Student: The target is a Gp49-like PF05973 family protein from Leptospira: MESENRKEHGGWLIQKGSKFCIIAALTESGNSSFFEYFKVLKAGFINGALTSAEKTNFSKLDHFFRRFSETGPWGNETQLKYLEGDIFEFKVKETGLRVTFFYDPQIRGVIVLTHHFIKKSQRTRKEEIERANLIKNSFIKGRKIDE

The starting nanobody, numbered sequentially along its chain, is: QVQLVESGGGLVQAGGSLRLSCAVSGRIFSNKFMGWFRQAPGKEREFVATILWGSGRALYADSVKGRFTISRDTAKNMVFLQMNSLKIEDTALYYCAVESENLLDTGVTPEDYQYWGQGTQVTVSS

The two are predicted to dock like this:
């Protein structure tokens, strides 16, 4: 029998603070590409095994998540930006890393990270927003929240 | 419960190679690290390598980078450690381990791991 993974509000816990809880979305299959990405980033940071860009990504995301969890959003669009509908993003300007999220529509004080990408010409902004919405819809459909 | 059984240890000449195996009974979630650690006589257990079960992304201690490769087979529920260019300093009891339930821990210290095998001895001679 294995120990249960740490879950909050149906997703994998990333950061919890006095104002917000930040979780990574689970798909209906129970996977989370963002959680797996961030977990390896954190472990590699401690172990000294990251590239320079990866170190910057971890340091910035860790700072952003800690700040958001304690204060909520802030007004620096180079770091935190509204995109479309209910999709927002964290931005690491130095590396081009983006992490999209939405505010939980049912649970106050929760944001849900959907995925990450590097700002490049491979996918358009519209395609990344569409991907975020697909992950959001899968998460909401698959979430097991007891009353 | 998860149970772990290591195998593949033995006596090998410096510069040689060994491949360790770890058979895991029980379910491993995609977001857990599976690690190899080692302990030489009179020393503390030290990190060697770890792999995230779902993605297969691996991390290594500096002392083994370029020489050791961790891998896993999700269908057979196994973890492996390929050890090349072995040195006398690699002599130790090698343990396989499964990460604890506290999933944002580093994955690179023994305290981050809950289930352990009994170990397999690797002895490197000059």
């Amino acid at each position: 029998m294995e120990s249960e993974n740490r879950k909050e509000h149906g997703g994998w816990l990333i950061q919890k603070g006095s104002k917000f809880c930040i979780i990574a979305a689970l798909t209906e299959s129970g996977n989370s590409s963002f959680f797996e990405y961030f977990k390896v980033l954190k472990a590699g940071f401690i172990n000294g095994a990251l590239t320079s860009a990866e170190k910057t990504n971890f340091s910035k995301l860790d700072h952003f998540f800690r700040r958001f969890s304690e204060t909520g959003p802030w007004g620096n669009e180079t770091q935190l930006k509204y995109l479309e509908g209910d999709i927002f993003e964290f931005k690491v300007k130095e590396t081009g890393l983006r992490v999209t999220f939405f505010y939980d529509p049912q649970i106050r004080g929760v944001i849900v990270l959907t995925h990450h990408f590097i700002k490049k010409s491979q996918r358009t902004r519209k395609e990344e927003i569409e991907r975020a919405n697909l992950i959001k819809n899968s998460f909401i459909k698959g979430r097991k929240i007891d009353e | 419960q998860v149970q772990l059984v290591e195998s593949g240890g033995g006596l090998v000449q410096a510069g040689g190679s060994l491949r360790l195996s770890c058979a895991v009974s029980g379910r491993i979630f995609s977001n857990k690290f599976m690690g190899w650690f080692r302990q030489a006589p009179g020393k503390e257990r030290e990190f060697v390598a770890t792999i995230l079960w779902g993605s297969g992304r691996a991390l290594y201690a500096d002392s083994v980078k370029g020489r050791f490769t961790i891998s896993r087979d999700t269908a057979k529920n196994m973890v492996f450690l390929q050890m090349n260019s072995l040195k006398i300093e690699d002599t130790a009891l090698y343990y396989c381990a499964v990460e604890s339930e506290n999933l944002l821990d580093t994955g690179v210290t023994p305290e981050d791991y809950q289930y352990w095998g009994q170990g397999t001895q690797v002895t490197v001679s000059s």

Tutor: All structures and binding effects we discuss are predicted by computation, and none is measured.

Student: What does N31D do in CDR1?

Tutor: The calculation disfavors it. Binder Asn31 rests against the target's helical Phe35 and makes a backbone hydrogen bond to target Lys39. With aspartate, the nanobody cannot be placed reliably. A negative charge may suit neither that aromatic ring nor the nearby target Glu36.

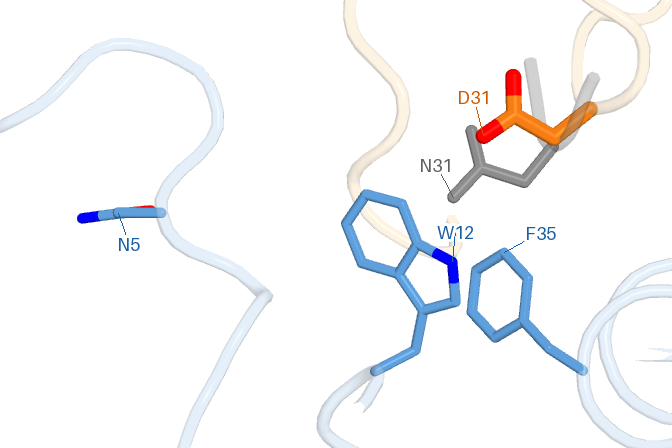
N31D is shown with target Asn5, Trp12 and Phe35; in close-ups, old side chains are gray, new ones orange and target residues blue. Only one of the repeated predictions is pictured each time, with dashes for its possible hydrogen bonds; some don't hold up in repeat predictions, and the text doesn't count them.

Student: How about N31E+K32T+R57V?

Tutor: This is also disfavored, and its placement is uncertain. Position 31 again turns acidic, binder Lys32 had only grazed the target, and valine cannot make the salt bridge from CDR2's Arg57 to target Glu54. Any of these could contribute.

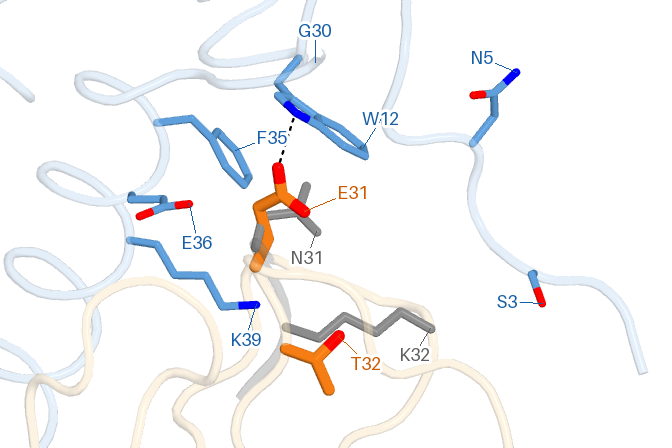
N31E and K32T appear with target residues including Phe35, Glu36 and Lys39.

Student: And S55D+L103W+Q114N?

Tutor: The calculation goes against it and yields no dependable complex. In CDR3, Leu103 lies against target Asn5 and Phe35, where tryptophan may be too bulky. Aspartate at binder position 55 might repel target Glu36, while binder Gln114 had no lasting contact. Their effects cannot be separated.

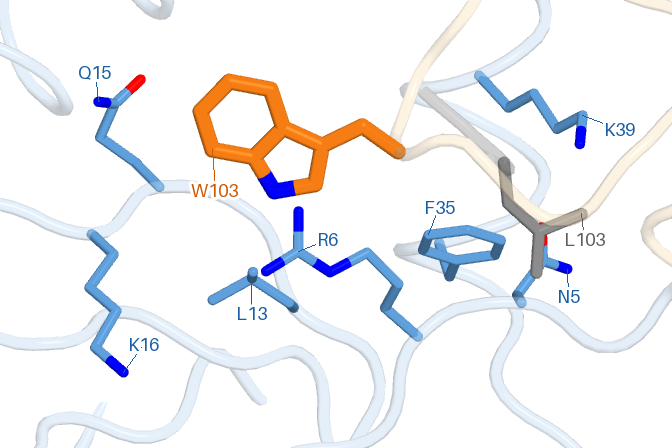
L103W is drawn with target residues including Asn5, Phe35 and Lys39.

Student: What happens with S30Y?

Tutor: It is disfavored. In CDR1, Ser30 hydrogen-bonds to the target's Asn31 and Glu36. Tyrosine holds its hydroxyl much farther out and probably cannot reproduce those bonds, though the variant's position is too uncertain to tell.

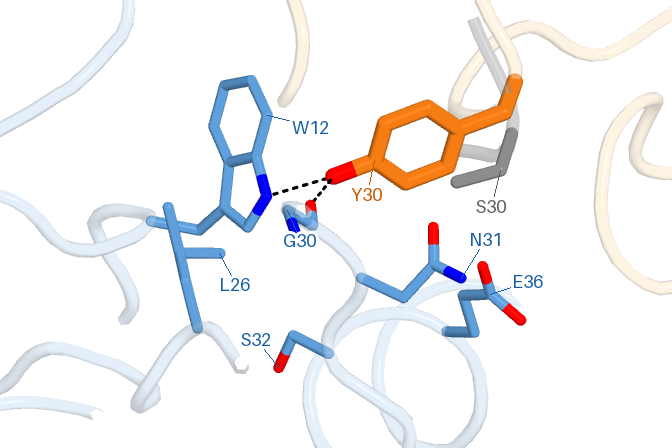
S30Y is shown with target residues including Asn31, Ser32 and Glu36.

Student: Then R57L?

Tutor: That is disfavored too, with no reliable arrangement emerging. Binder Arg57 leans on target Val40 and pairs its charge with Glu54. Leucine could supply the greasy contact but not the charge, which suggests the salt bridge matters.

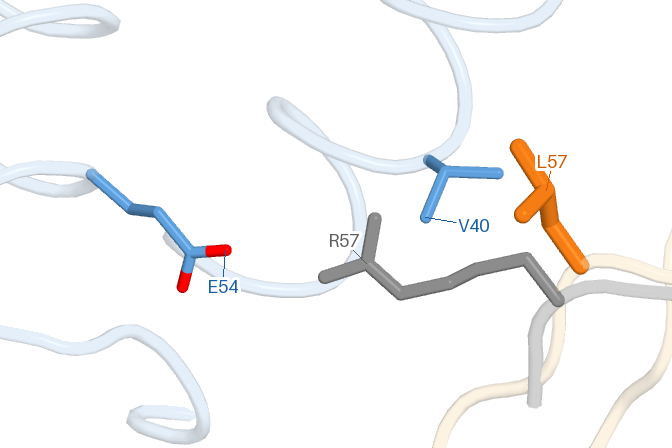
R57L appears beside target Val40 and Glu54.

Student: How does F29E+R57Y+L59Y fare?

Tutor: The calculation disfavors the combination and leaves its placement unresolved. Binder Phe29 only brushed the target's N-terminus. The Arg57 charge disappears again, and tyrosine may crowd the spot where CDR2's Leu59 covers target Ala43 and Gly44.

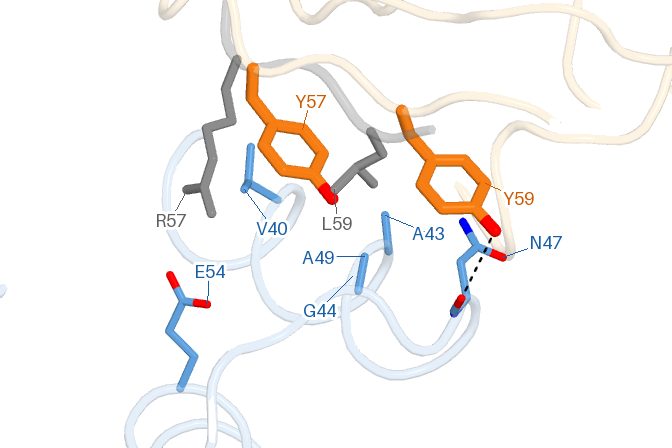
L59Y and R57Y are drawn with target residues including Val40, Ala43, Gly44 and Glu54.

Student: What about R57N+L59T?

Tutor: It is disfavored, again without a trustworthy complex. Asparagine cannot form a salt bridge to target Glu54, and threonine offers less nonpolar surface for Ala43 and Gly44. Losing the arginine is a plausible common cause across the position 57 variants. The starting nanobody remains the working design.

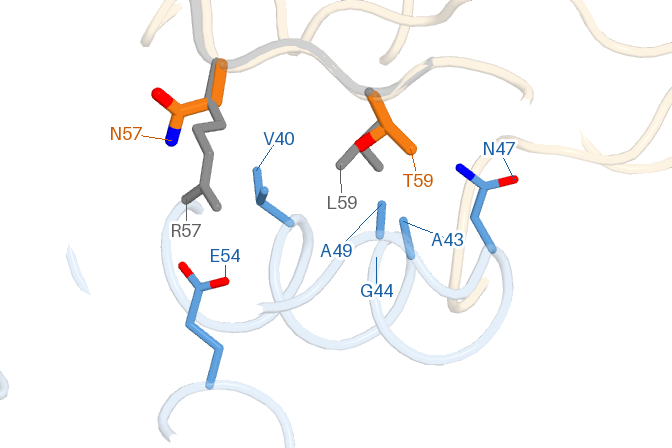
L59T and R57N, with the variant laid onto the earlier design's pose, are shown near target Val40, Ala43, Gly44 and Glu54.

Student: What does V108L do in CDR3?

Tutor: The calculation strongly favors it, making it the working design. Binder Val108 touched target Asn47, and the longer leucine also reaches Ile46. That added hydrophobic contact probably explains the gain, even though binder Phe33 loses contact with target Val40.

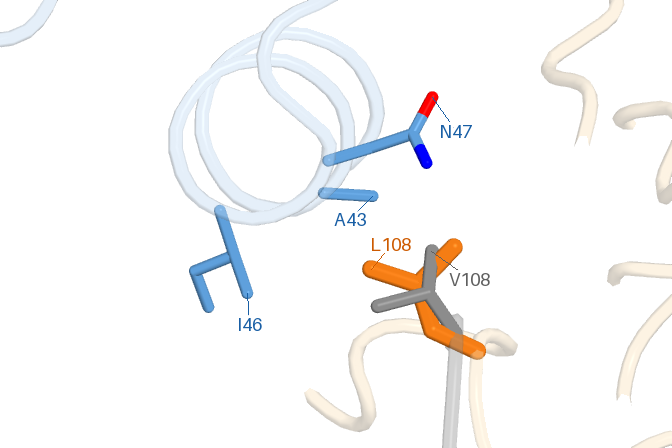
V108L is shown with target Ala43, Ile46 and Asn47.

Student: And L52F in CDR2?

Tutor: It is favored and carried forward. In the working design, Leu52 meets target Glu36 and Val40, and phenylalanine also covers Lys39. A broad ring can lie against the nonpolar stems of these charged side chains. It may help seat the whole loop, since binder Arg57 gains a hydrogen bond to the backbone of target Ala49, and binder Leu59 reaches Asn47.

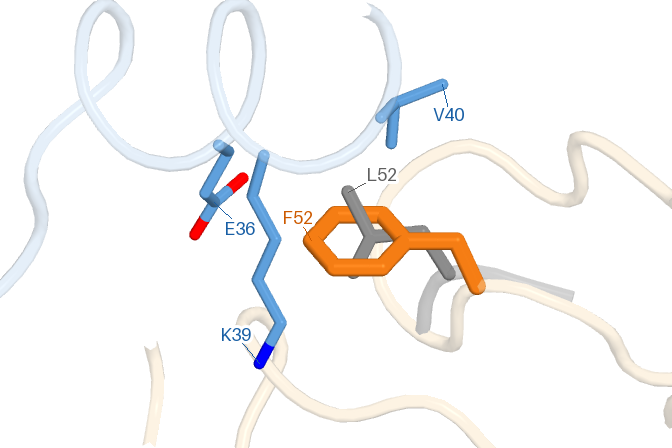
L52F appears with target Glu36, Lys39 and Val40.

Student: What comes of S30Y+F52L?

Tutor: This pair is strongly disfavored. Binder Tyr30 touches target Asn31 but lacks serine's hydrogen bond to Glu36. Leu52 reaches the same residues as phenylalanine here, yet the recent contacts of Arg57 with target Ala49 and Leu59 with Asn47 vanish. Binder Leu104 gains contacts with target Ile14 and Lys42, apparently too little to compensate. Both mutations probably cost something, given their earlier single comparisons.

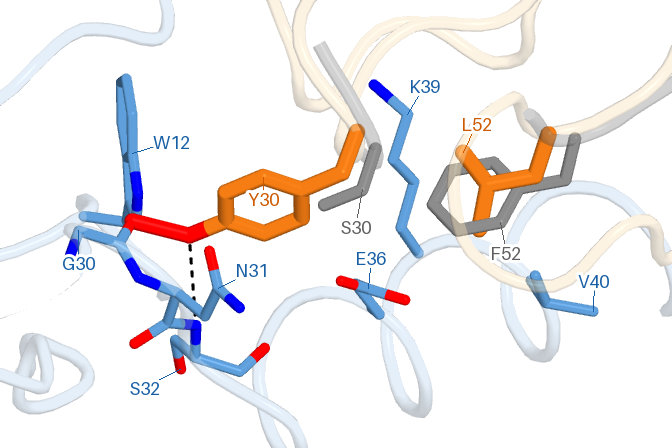
F52L and S30Y are drawn with target residues including Asn31, Glu36, Lys39 and Val40.

Student: How about F52W+L103M+L104D?

Tutor: The calculation disfavors it by a wide margin. Binder Trp52 and Met103 keep their predecessors' side-chain partners, and Asp104 forms a salt bridge with target Arg6, where leucine made only glancing contacts. However, binder positions 31 and 103 lose their backbone hydrogen bonds to target Lys39, and Ser30 loses its bond to Glu36. Those losses may outweigh the new bridge, but no single mutation can be blamed.

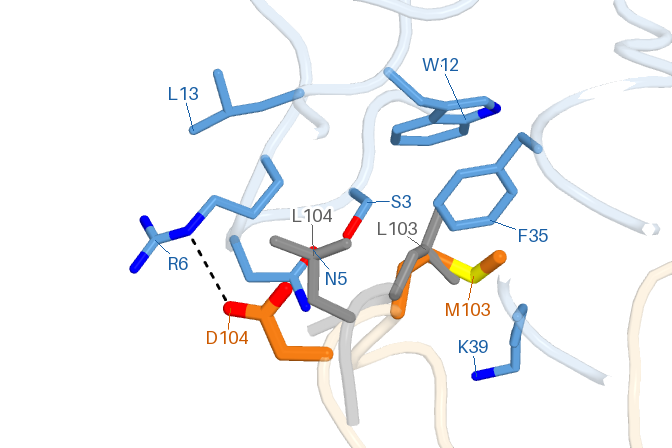
L103M and L104D are shown with target residues including Arg6, Trp12, Phe35 and Lys39.

Student: What about G107A in CDR3?

Tutor: It is disfavored. Neither residue makes a persistent target contact, but neighboring Thr106 comes away from target Ala43. Glycine may allow a backbone shape that alanine resists.

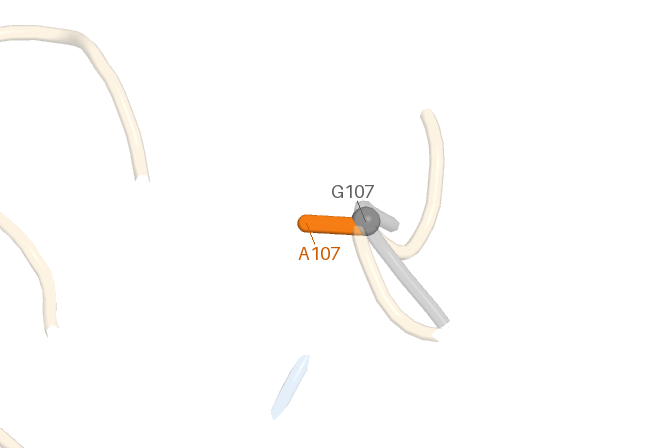
G107A is shown with no target residue close enough to draw.

Student: And N102G+D105Q, in the same loop?

Tutor: These are favored together, and both enter the working design. Binder Asn102 contacted target Asn5, whereas glycine merely skims the surface. Position 105 only grazes target Lys39 either way. The clearer change is between them: binder Leu104 settles against target Ile14, Phe38 and Lys39, while Leu103 leaves Trp12. The pair may let the loop seat Leu104 more deeply.

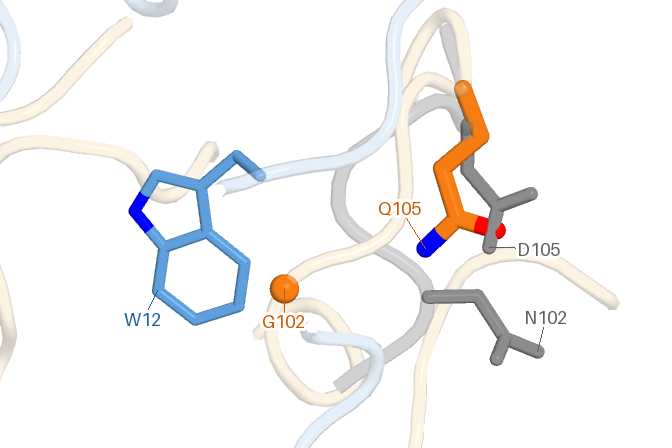
N102G and D105Q, with the old binder laid onto the new pose, appear near target Trp12.

Student: What does N31S+K32Q+G54S do?

Tutor: The calculation favors it, so all three are kept. Binder Ser31 gives up asparagine's contact with target Glu36 but retains Phe35 and the backbone bond to Lys39. Gln32 has no steady partner, where lysine only brushed Lys39. In CDR2, Ser54 adds a hydrogen bond to Glu36 that glycine lacked. That bond is a plausible contributor, although no variant isolates it.

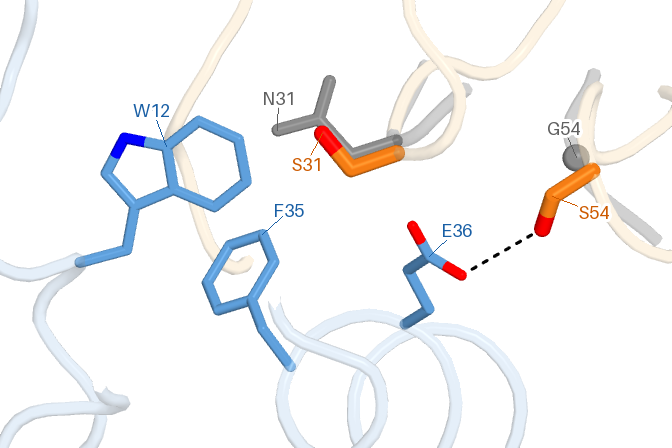
N31S and G54S are drawn with target Trp12, Phe35 and Glu36.

Student: How does F33W in CDR1 compare?

Tutor: The calculation is about neutral on it, so Phe33 stays. Both rings touch target Ala43, and tryptophan trades Lys39 for Val40. The larger ring seems to shift the contact without improving it.

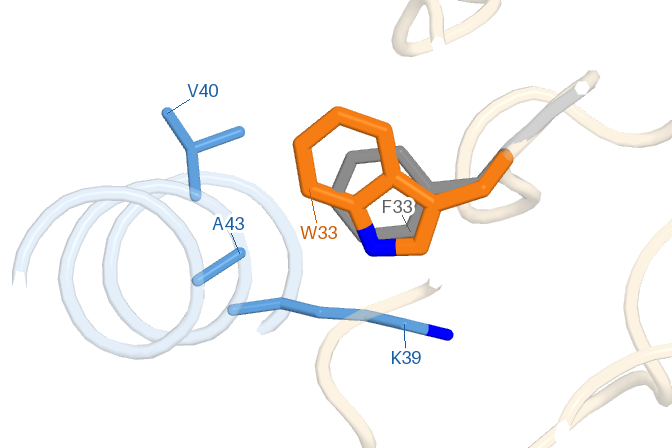
F33W appears with target Lys39, Val40 and Ala43.

Student: And F52L+L104I?

Tutor: It is heavily disfavored. Binder Leu52 drops target Lys39. Leu104 nestled among target Ile14, Phe35, Phe38, Lys39 and Lys42, but isoleucine only brushes Lys39, perhaps because it branches closer to the backbone. Binder Leu103 also loses its backbone bond to Lys39, and Leu59 leaves Asn47. Reverting position 52 probably accounts for part of the drop.

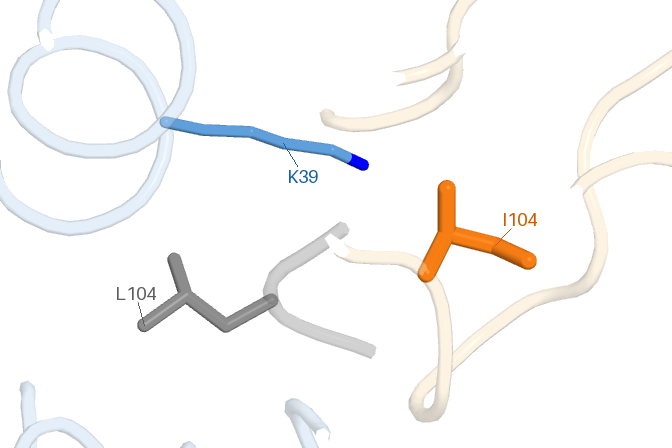
L104I, with the old binder laid onto the new pose, is shown beside target Lys39.

Student: Which design comes out best overall?

Tutor: The one carrying N31S+K32Q+L52F+G54S+N102G+D105Q+V108L. The calculation strongly favors it over the start and models its interface with confidence.

Its sequence is: QVQLVESGGGLVQAGGSLRLSCAVSGRIFSSQFMGWFRQAPGKEREFVATIFWSSGRALYADSVKGRFTISRDTAKNMVFLQMNSLKIEDTALYYCAVESEGLLQTGLTPEDYQYWGQGTQVTVSS

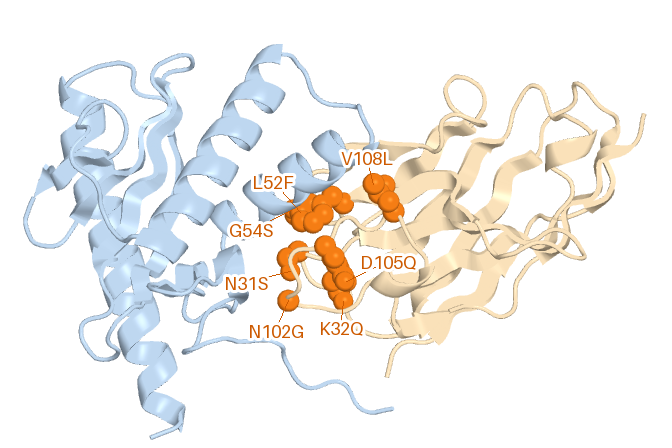
The whole final complex has the target in pale blue, the binder in pale orange and the side chains that differ from the start as orange spheres.

Student: So what does this target want from a binder?

Tutor: The predictions favor hydrophobic cover along the target's helical stretch from Phe35 to Asn47. On the binder, that means Phe52 over Glu36, Lys39 and Val40, an aromatic ring at 33, Leu59 over Ala43 and Gly44, Leu104 against Ile14 and Phe38, and Leu108 reaching Ile46.

They also favor specific polar partners. Target Lys39 bonds to the backbone at binder positions 31 and 103 and forms a salt bridge with binder Glu99. Target Glu36 accepts hydrogen bonds from the small binder side chains Ser30 and Ser54. Binder Arg57 pairs with target Glu54, and the backbone of framework Tyr60 bonds to target Asn47.

The predictions argue against an acidic residue at binder position 31, tyrosine at 30, leucine in place of Phe52, and replacing Arg57 or Gly107. Leu59, Leu103 and Leu104 also look worth keeping, although they were changed only in combinations.